# Reading a minibinder's interface with a bacterial DNA methylase

The surface our binder covers belongs to a bacterial DNA methylase, where loops and helices mix hydrophobic side chains with charged ones. The binder is a helical protein of 80 residues.

Target sequence: MKIAYADPPYIGCAHLYRDRPDYAGEVDHAALIDRLERDYDGWILHAAATPRSFALLAPLVKPTGARWMAWVKGSAAFKRNVPVAYAWEPVIVKPARKHAVSKRLVLRDWVQESIALRRGLTGAKPEAVCHWAFEMAAARPEDRLDDLFPGTGAVTAAWHTWQRKFTLPDDLQPALPPSDSARRGRSRLRNPS

Starting binder: MTPEELYDLLRRIGDPRERARRFLEAARRNDPEIAALPLEEAVDVIADLLEAVARGEIDPFSMYYQLRMFARDREGLDRR

The two are predicted to dock like this:
Amino acid sequence: MKIAYADPPYIGCAHLYRDRPDYAGEVDHAALIDRLERDYDGWILHAAATPRSFALLAPLVKPTGARWMAWVKGSAAFKRNVPVAYAWEPVIVKPARKHAVSKRLVLRDWVQESIALRRGLTGAKPEAVCHWAFEMAAARPEDRLDDLFPGTGAVTAAWHTWQRKFTLPDDLQPALPPSDSARRGRSRLRNPS
Amino acid sequence: MTPEELYDLLRRIGDPRERARRFLEAARRNDPEIAALPLEEAVDVIADLLEAVARGEIDPFSMYYQLRMFARDREGLDRR
Repeated sequence: MKIAYADPPYIGCAHLYRDRPDYAGEVDHAALIDRLERDYDGWILHAAATPRSFALLAPLVKPTGARWMAWVKGSAAFKRNVPVAYAWEPVIVKPARKHAVSKRLVLRDWVQESIALRRGLTGAKPEAVCHWAFEMAAARPEDRLDDLFPGTGAVTAAWHTWQRKFTLPDDLQPALPPSDSARRGRSRLRNPS
Repeated sequence: MTPEELYDLLRRIGDPRERARRFLEAARRNDPEIAALPLEEAVDVIADLLEAVARGEIDPFSMYYQLRMFARDREGLDRR
């Protein structure tokens, strides 16, 4: 399946990126969501948690059936002169396929992860947030991911590390306690149905 | 190998809990977060998921995916 990851400049914030080599002004979110719905089986869209952002996006998102999920940032202490910090953002997700149901595990429509300040990369999404978003989109390792606003390439890098987590060792006999592997049964347990 | 390939290999083991241990040992070699889980808790989670696969409720990829999500949620709790 094809999955899009869209992390555009937040609504009203494009001017903060005008000095970047890939600057293209404000994003037409109606056109973006139309493209996501037309060209992809599933998609992920980051947005700001502002009234303007919700007011613009809510009528565009409603007909898609996508869900509003949340990235809860840890300490978001970088906001000068803002006594109530913006410490979370919506992540809008349309799954590429139906999630499997299990009584053992209930998936959560939120992730808690601090912003990636330690890398010196402003605005880069943390790997754990990307991995969570892929999983909310019901991604599989064989899917194609298109990073529509790549910036530093953090999403594509996270996709590759995520895919590797679903490739198990090519060892036909996983390591076991030696006492189990030392049992030599004359009856064969290994073959075949 | 894929989770489907490993499941097909291991379902020939008659004991469900032994299947779970064998699957877990492959998964622990592949993923540090799964390797950090308490062994008996991880075996219990996999055994339950393997039964759900056997009932046709989920596939082996979804089972392994849910094991990874369980391990991540537990790692996040330990960071508090």

All structures and binding effects here come from computer modelling, and none is measured. Each variant is made from the parent, the best design so far, and replaces it only by ranking higher. Mutations come in pairs, so we can rarely credit either alone.

## Salt bridges and aromatic contacts

Binder D59 forms a salt bridge with target R140, and binder R72 another with target E135. Is the binder improved by D59->E and R72->Y? It appears not; predicted binding worsens. The variant cannot be placed reliably. Glutamate keeps its charge while tyrosine gives one up, so the bridge to E135 is the likelier casualty.

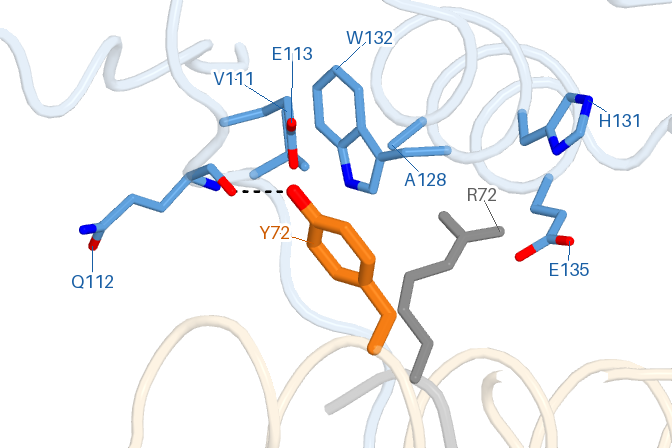
R72->Y near target W132 and E135, with the old side chain gray, the new one orange and target residues blue. These views use one predicted model apiece and draw its polar contacts as dashes; the description keeps to bonds found in a majority of the models.

Binder D48 pairs with target R104, and binder Y65 rests on target L107, E135 and F166. With D48->M and Y65->D, does the variant retain, exceed or fall short of the parent's predicted binding? It falls far short, with no dependable pose. Methionine cannot form the salt bridge, and aspartate probably trades ring packing for repulsion from E135.

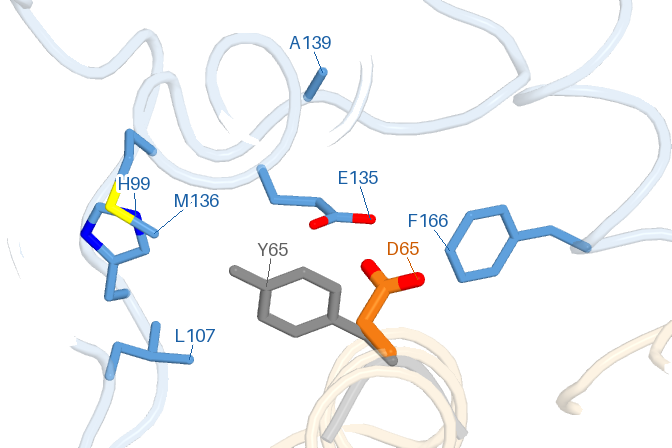
Y65->D, overlaid on the parent's pose, near target L107, E135 and F166.

## Around target F166 and L168

Binder L9 has no lasting target contact, while binder Y64 touches target F166 and L168 and hydrogen-bonds to the K165 backbone. What consequence do L9->A and Y64->L have? Predicted binding strengthens, and this variant becomes the parent. A9 stays clear of the target, and L64 keeps only F166. Binder R22 gains a hydrogen bond to the target Q173 backbone, while binder N30 loses K165 and L168. The contacts do not readily explain the gain.

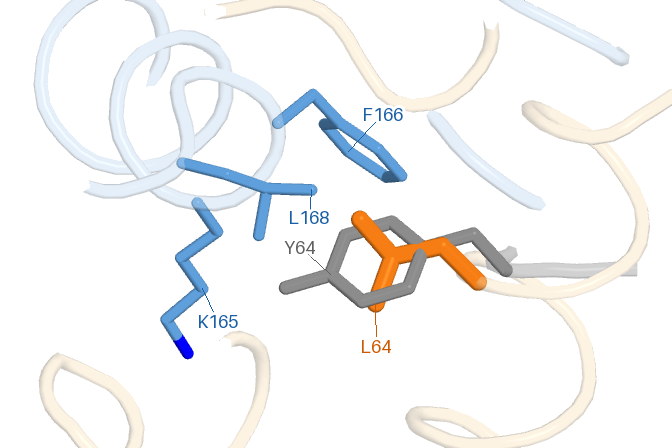
Y64->L beside target K165, F166 and L168.

Binder L6 leans on target L168, and A9 has no steady partner. Do L6->H and A9->V improve matters? Apparently not; modelled binding weakens. Both new residues reach target L172, and H6 keeps L168, but binder P3 loses L168 and R22 loses its new hydrogen bond. Polar histidine may suit these leucines poorly.

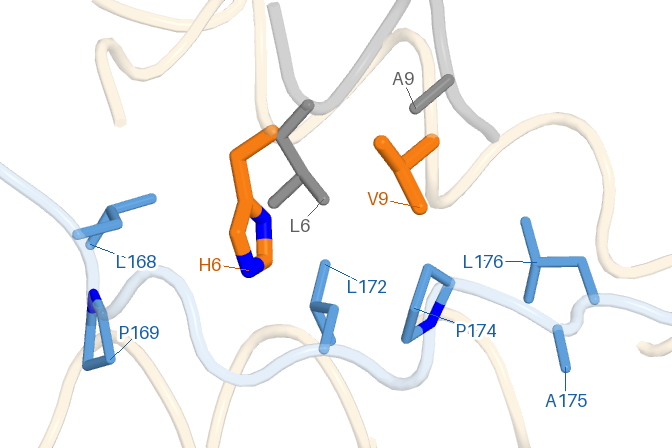
L6->H and A9->V near target L168 and L172.

Binder P3 sits against target L168, and binder F70 grazes target L105. Do P3->K and F70->A preserve, raise or lower predicted binding? They lower it sharply, leaving the placement uncertain. Losing proline's rigidity, or a large side chain that may support the binder's fold, could be responsible.

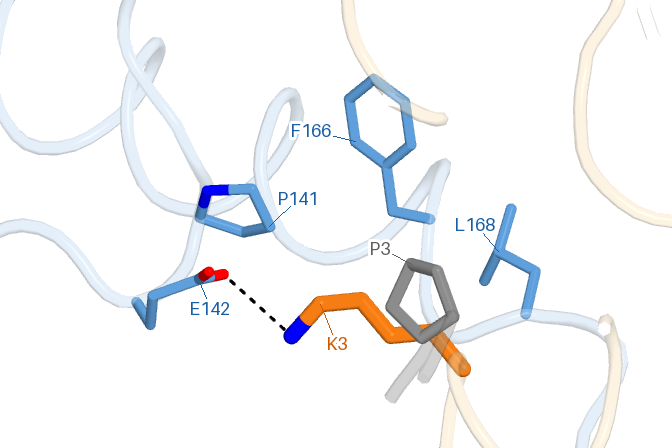
P3->K near target P141, F166 and L168.

## Across the face and its rim

Binder N30 now hydrogen-bonds to the target T167 backbone, and binder M69 lies against target L107. What follows from N30->E and M69->N? Predicted binding becomes much weaker, and no convincing complex emerges. Short, polar asparagine is probably a poor substitute for methionine beside a leucine.

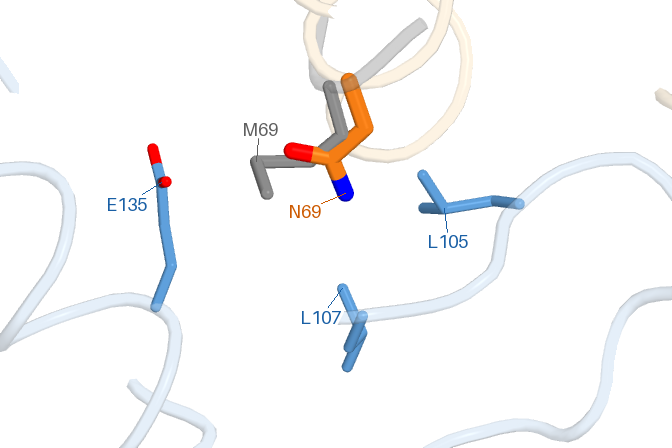
M69->N, overlaid on the parent's pose, near target L105, L107 and E135.

Binder R22 bonds to the target Q173 backbone, and D59 still pairs with target R140. Is the binder improved by R22->W and D59->N? It appears not; computed binding drops steeply, without a trustworthy pose. Neutral asparagine cannot keep the salt bridge, and rigid tryptophan may not fit where arginine does.

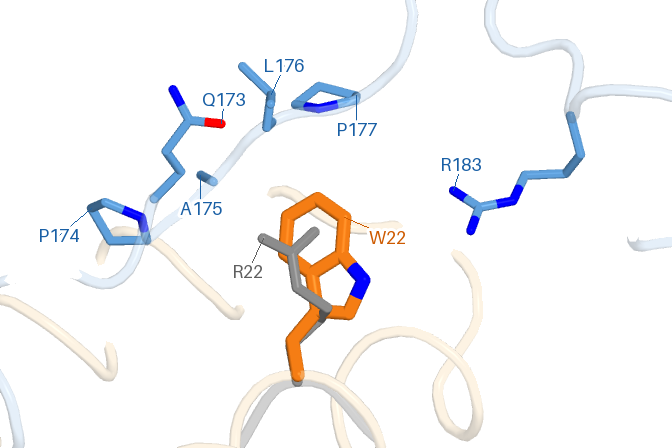
R22->W, overlaid on the parent's pose, near target Q173 and L176.

Binder E33 only brushes target K165, as binder R79 does target Q112. Does a variant with E33->R and R79->I match, beat or trail the parent? It trails in predicted binding. Neither new residue holds a contact. Reversing a charge near K165 may hurt, though such faint contacts settle little.

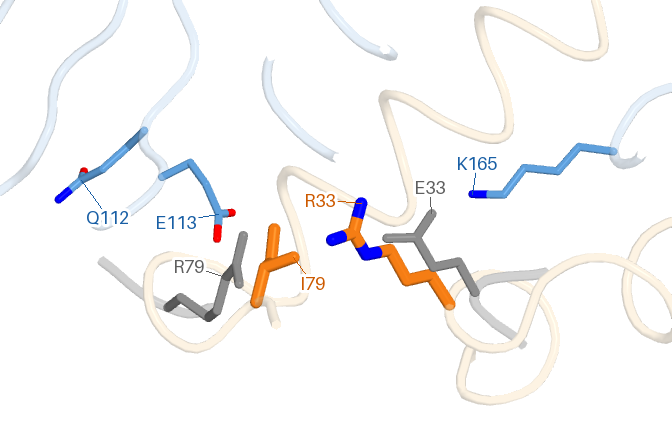
E33->R and R79->I with target Q112, E113 and K165.

Binder L10 makes no steady target contact, and binder Q66 touches target L105. What do L10->A and Q66->E do? Binding is predicted to weaken greatly, and the pose is unresolved. A charge beside L105 may be costly, or alanine may leave a gap within the binder.

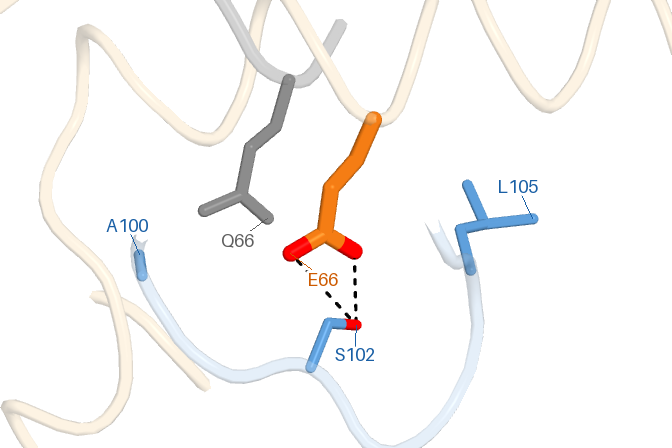
Q66->E near target A100, S102 and L105.

## Beside target K165

Binder N30 bonds to the target T167 backbone, and binder R68 presses on target F166 and the similarly charged K165. Do N30->V and R68->H help? It appears so; predicted binding improves, and both pass into the parent. V30 nestles against K165 and L168. H68 keeps its packing and adds a hydrogen bond to the K165 backbone. Mostly neutral histidine plausibly relieves repulsion, while valine suits the nonpolar part of the lysine.

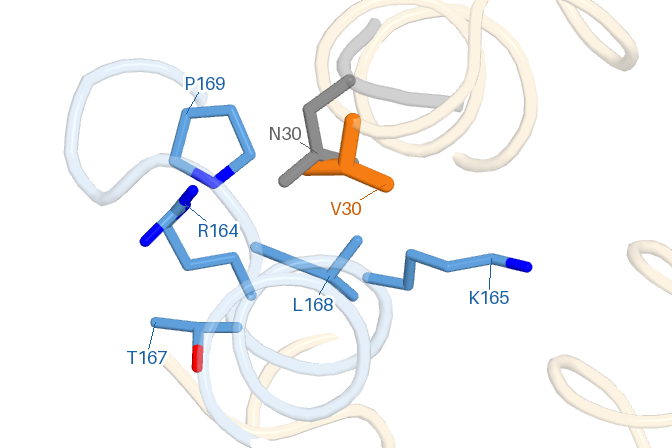
N30->V near target K165, T167 and L168.

## The loop around target L105

Binder Q66 touches target L105 and, in this parent, hydrogen-bonds to target S102; binder E75 has no regular partner. With Q66->F and E75->Q, does predicted binding hold, rise or fall? It rises greatly, and we carry both forward. F66 spreads over target L105, V106 and L107, while Q75 stays unengaged. The binder shifts, giving its D31 a salt bridge to target K165, although H68 loses its backbone bond and V30 and L64 lose L168. A ring covering the hydrophobic loop is the likeliest explanation.

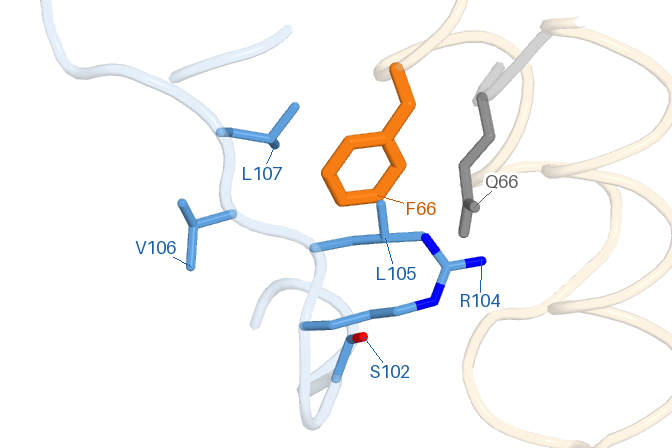
Q66->F near target S102, L105, V106 and L107.

Binder S62 skims target A100, and F66 covers the loop. What consequence do S62->H and F66->V have? Modelled binding becomes far weaker. In a shifted pose, H62 hydrogen-bonds to target H99 and E135, but V66 reaches only V106. Hydrophobicity alone seems insufficient at position 66; reach probably matters too.

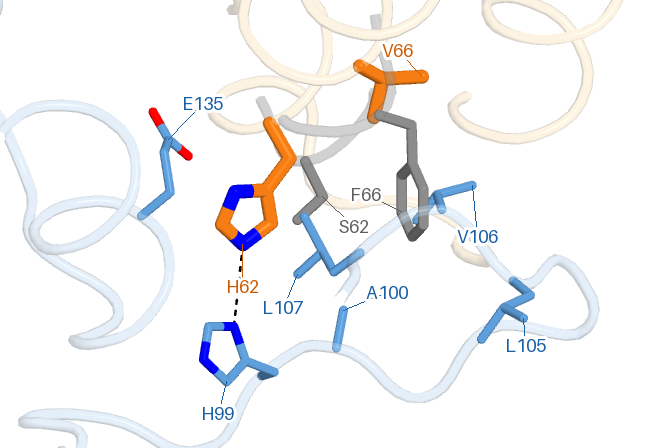
S62->H and F66->V near target H99, L105, V106, L107 and E135.

## The center and its surroundings

Binder F61 lies against target R140, P141 and F166, while R79 lightly touches target Q112 through S114. Is the binder improved by F61->D and R79->Q? It appears not; predicted binding suffers badly, and no reliable pose is found. Aspartate might pair with R140, but is unlikely to replace a ring against proline and phenylalanine.

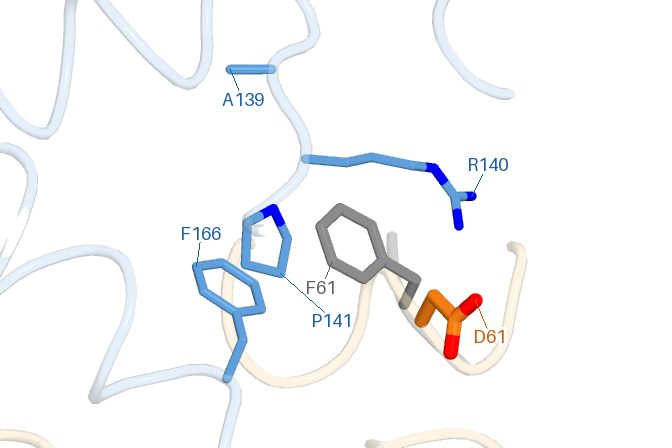
F61->D, overlaid on the parent's pose, near target R140, P141 and F166.

Binder R21 has no consistent target contact, and M69 now spans target L107 and R108. Do R21->M and M69->V retain, exceed or fall short of the parent's predicted binding? They fall far short. M21 stays unengaged, and V69 touches L107 and target E135 but misses R108. Binder I58 also loses target L105. Taken with the asparagine variant, this suggests that position 69 needs length.

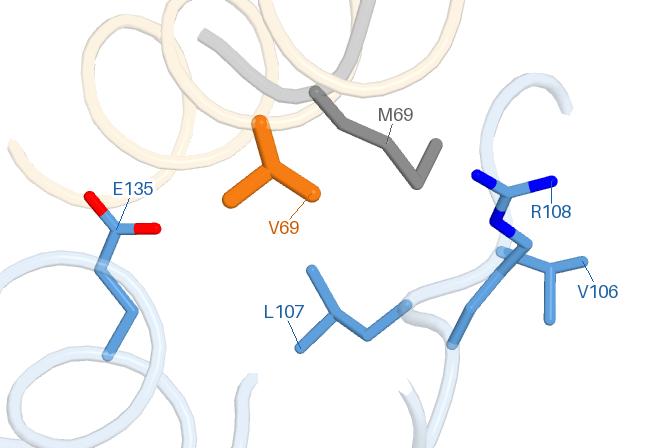
M69->V near target L107, R108 and E135.

Binder R12 grazes the target's tail around L176, and binder E57 forms a salt bridge with target R104. What results from R12->S and E57->H? Computed binding weakens greatly. Neither replacement keeps a contact, and the binder moves, pulling I58 off target L105. The lost bridge may have helped anchor that loop.

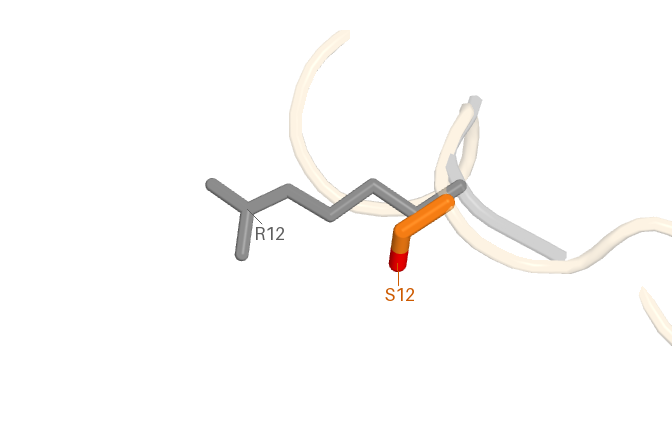
R12->S, with the parent overlaid on the new pose and no target residue near enough to draw.

Binder L6 touches target L168, and binder L64 touches target F166. Are L6->I and L64->R an improvement? Seemingly not; predicted binding declines. Both keep their partners, and R64 adds a hydrogen bond to the target K165 backbone, but the pose shifts and binder M1 loses its packing on L168. A positive charge near K165 may outweigh the added bond.

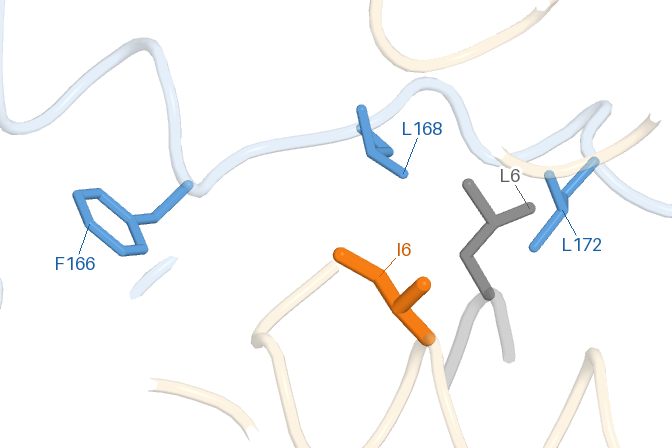
L6->I near target F166, L168 and L172.

Binder E25 barely reaches target L172, and F61 rests on target R140, P141 and F166. With E25->A and F61->T, does the variant equal, surpass or trail the parent? It trails in predicted binding. A25 has no steady contact. T61 hydrogen-bonds to R140 and keeps F166 but loses P141, so the polar bond probably cannot repay the missing ring.

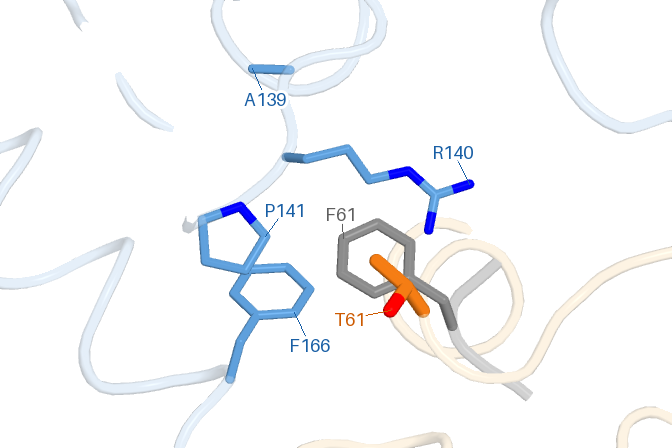
F61->T near target R140, P141 and F166.

## What this target wants

The best design carries L9->A, N30->V, Y64->L, Q66->F, R68->H and E75->Q. Its modelled interface is confident, and it is predicted to bind far better than the starting binder.

Final binder: MTPEELYDALRRIGDPRERARRFLEAARRVDPEIAALPLEEAVDVIADLLEAVARGEIDPFSMLYFLHMFARDRQGLDRR

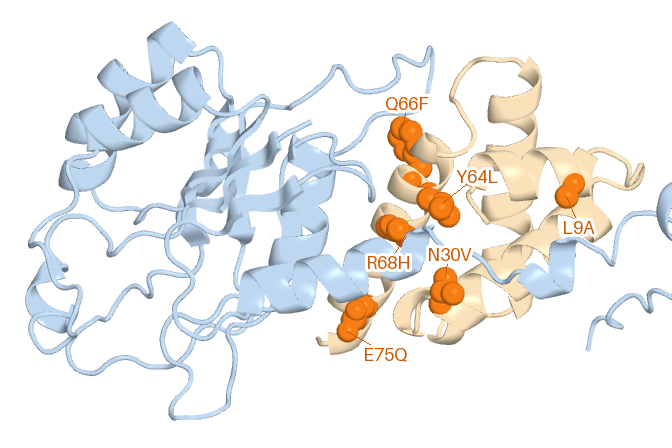
The final complex, with the target pale blue, the binder pale orange and side chains that differ from the start as orange spheres.

The predictions favor large side chains along the binder's last helix: F61 against target P141 and F166, Y65 between target L107 and F166, F66 across target L105 through L107, and the long M69 reaching target L107 and R108. Near target K165 and L168, they favor uncharged residues such as binder L6, V30, L64 and H68.

Around this patch, they favor complementary charges, with binder D48 and E57 facing target R104, binder D31 facing target K165, and binder R72 facing target E135. Remembering that every mutation has a companion, the things to avoid appear to be small or charged replacements at binder positions 61, 65, 66 and 69, positive charge beside target K165, and broken salt bridges. An extra hydrogen bond does not seem to make up for lost hydrophobic coverage.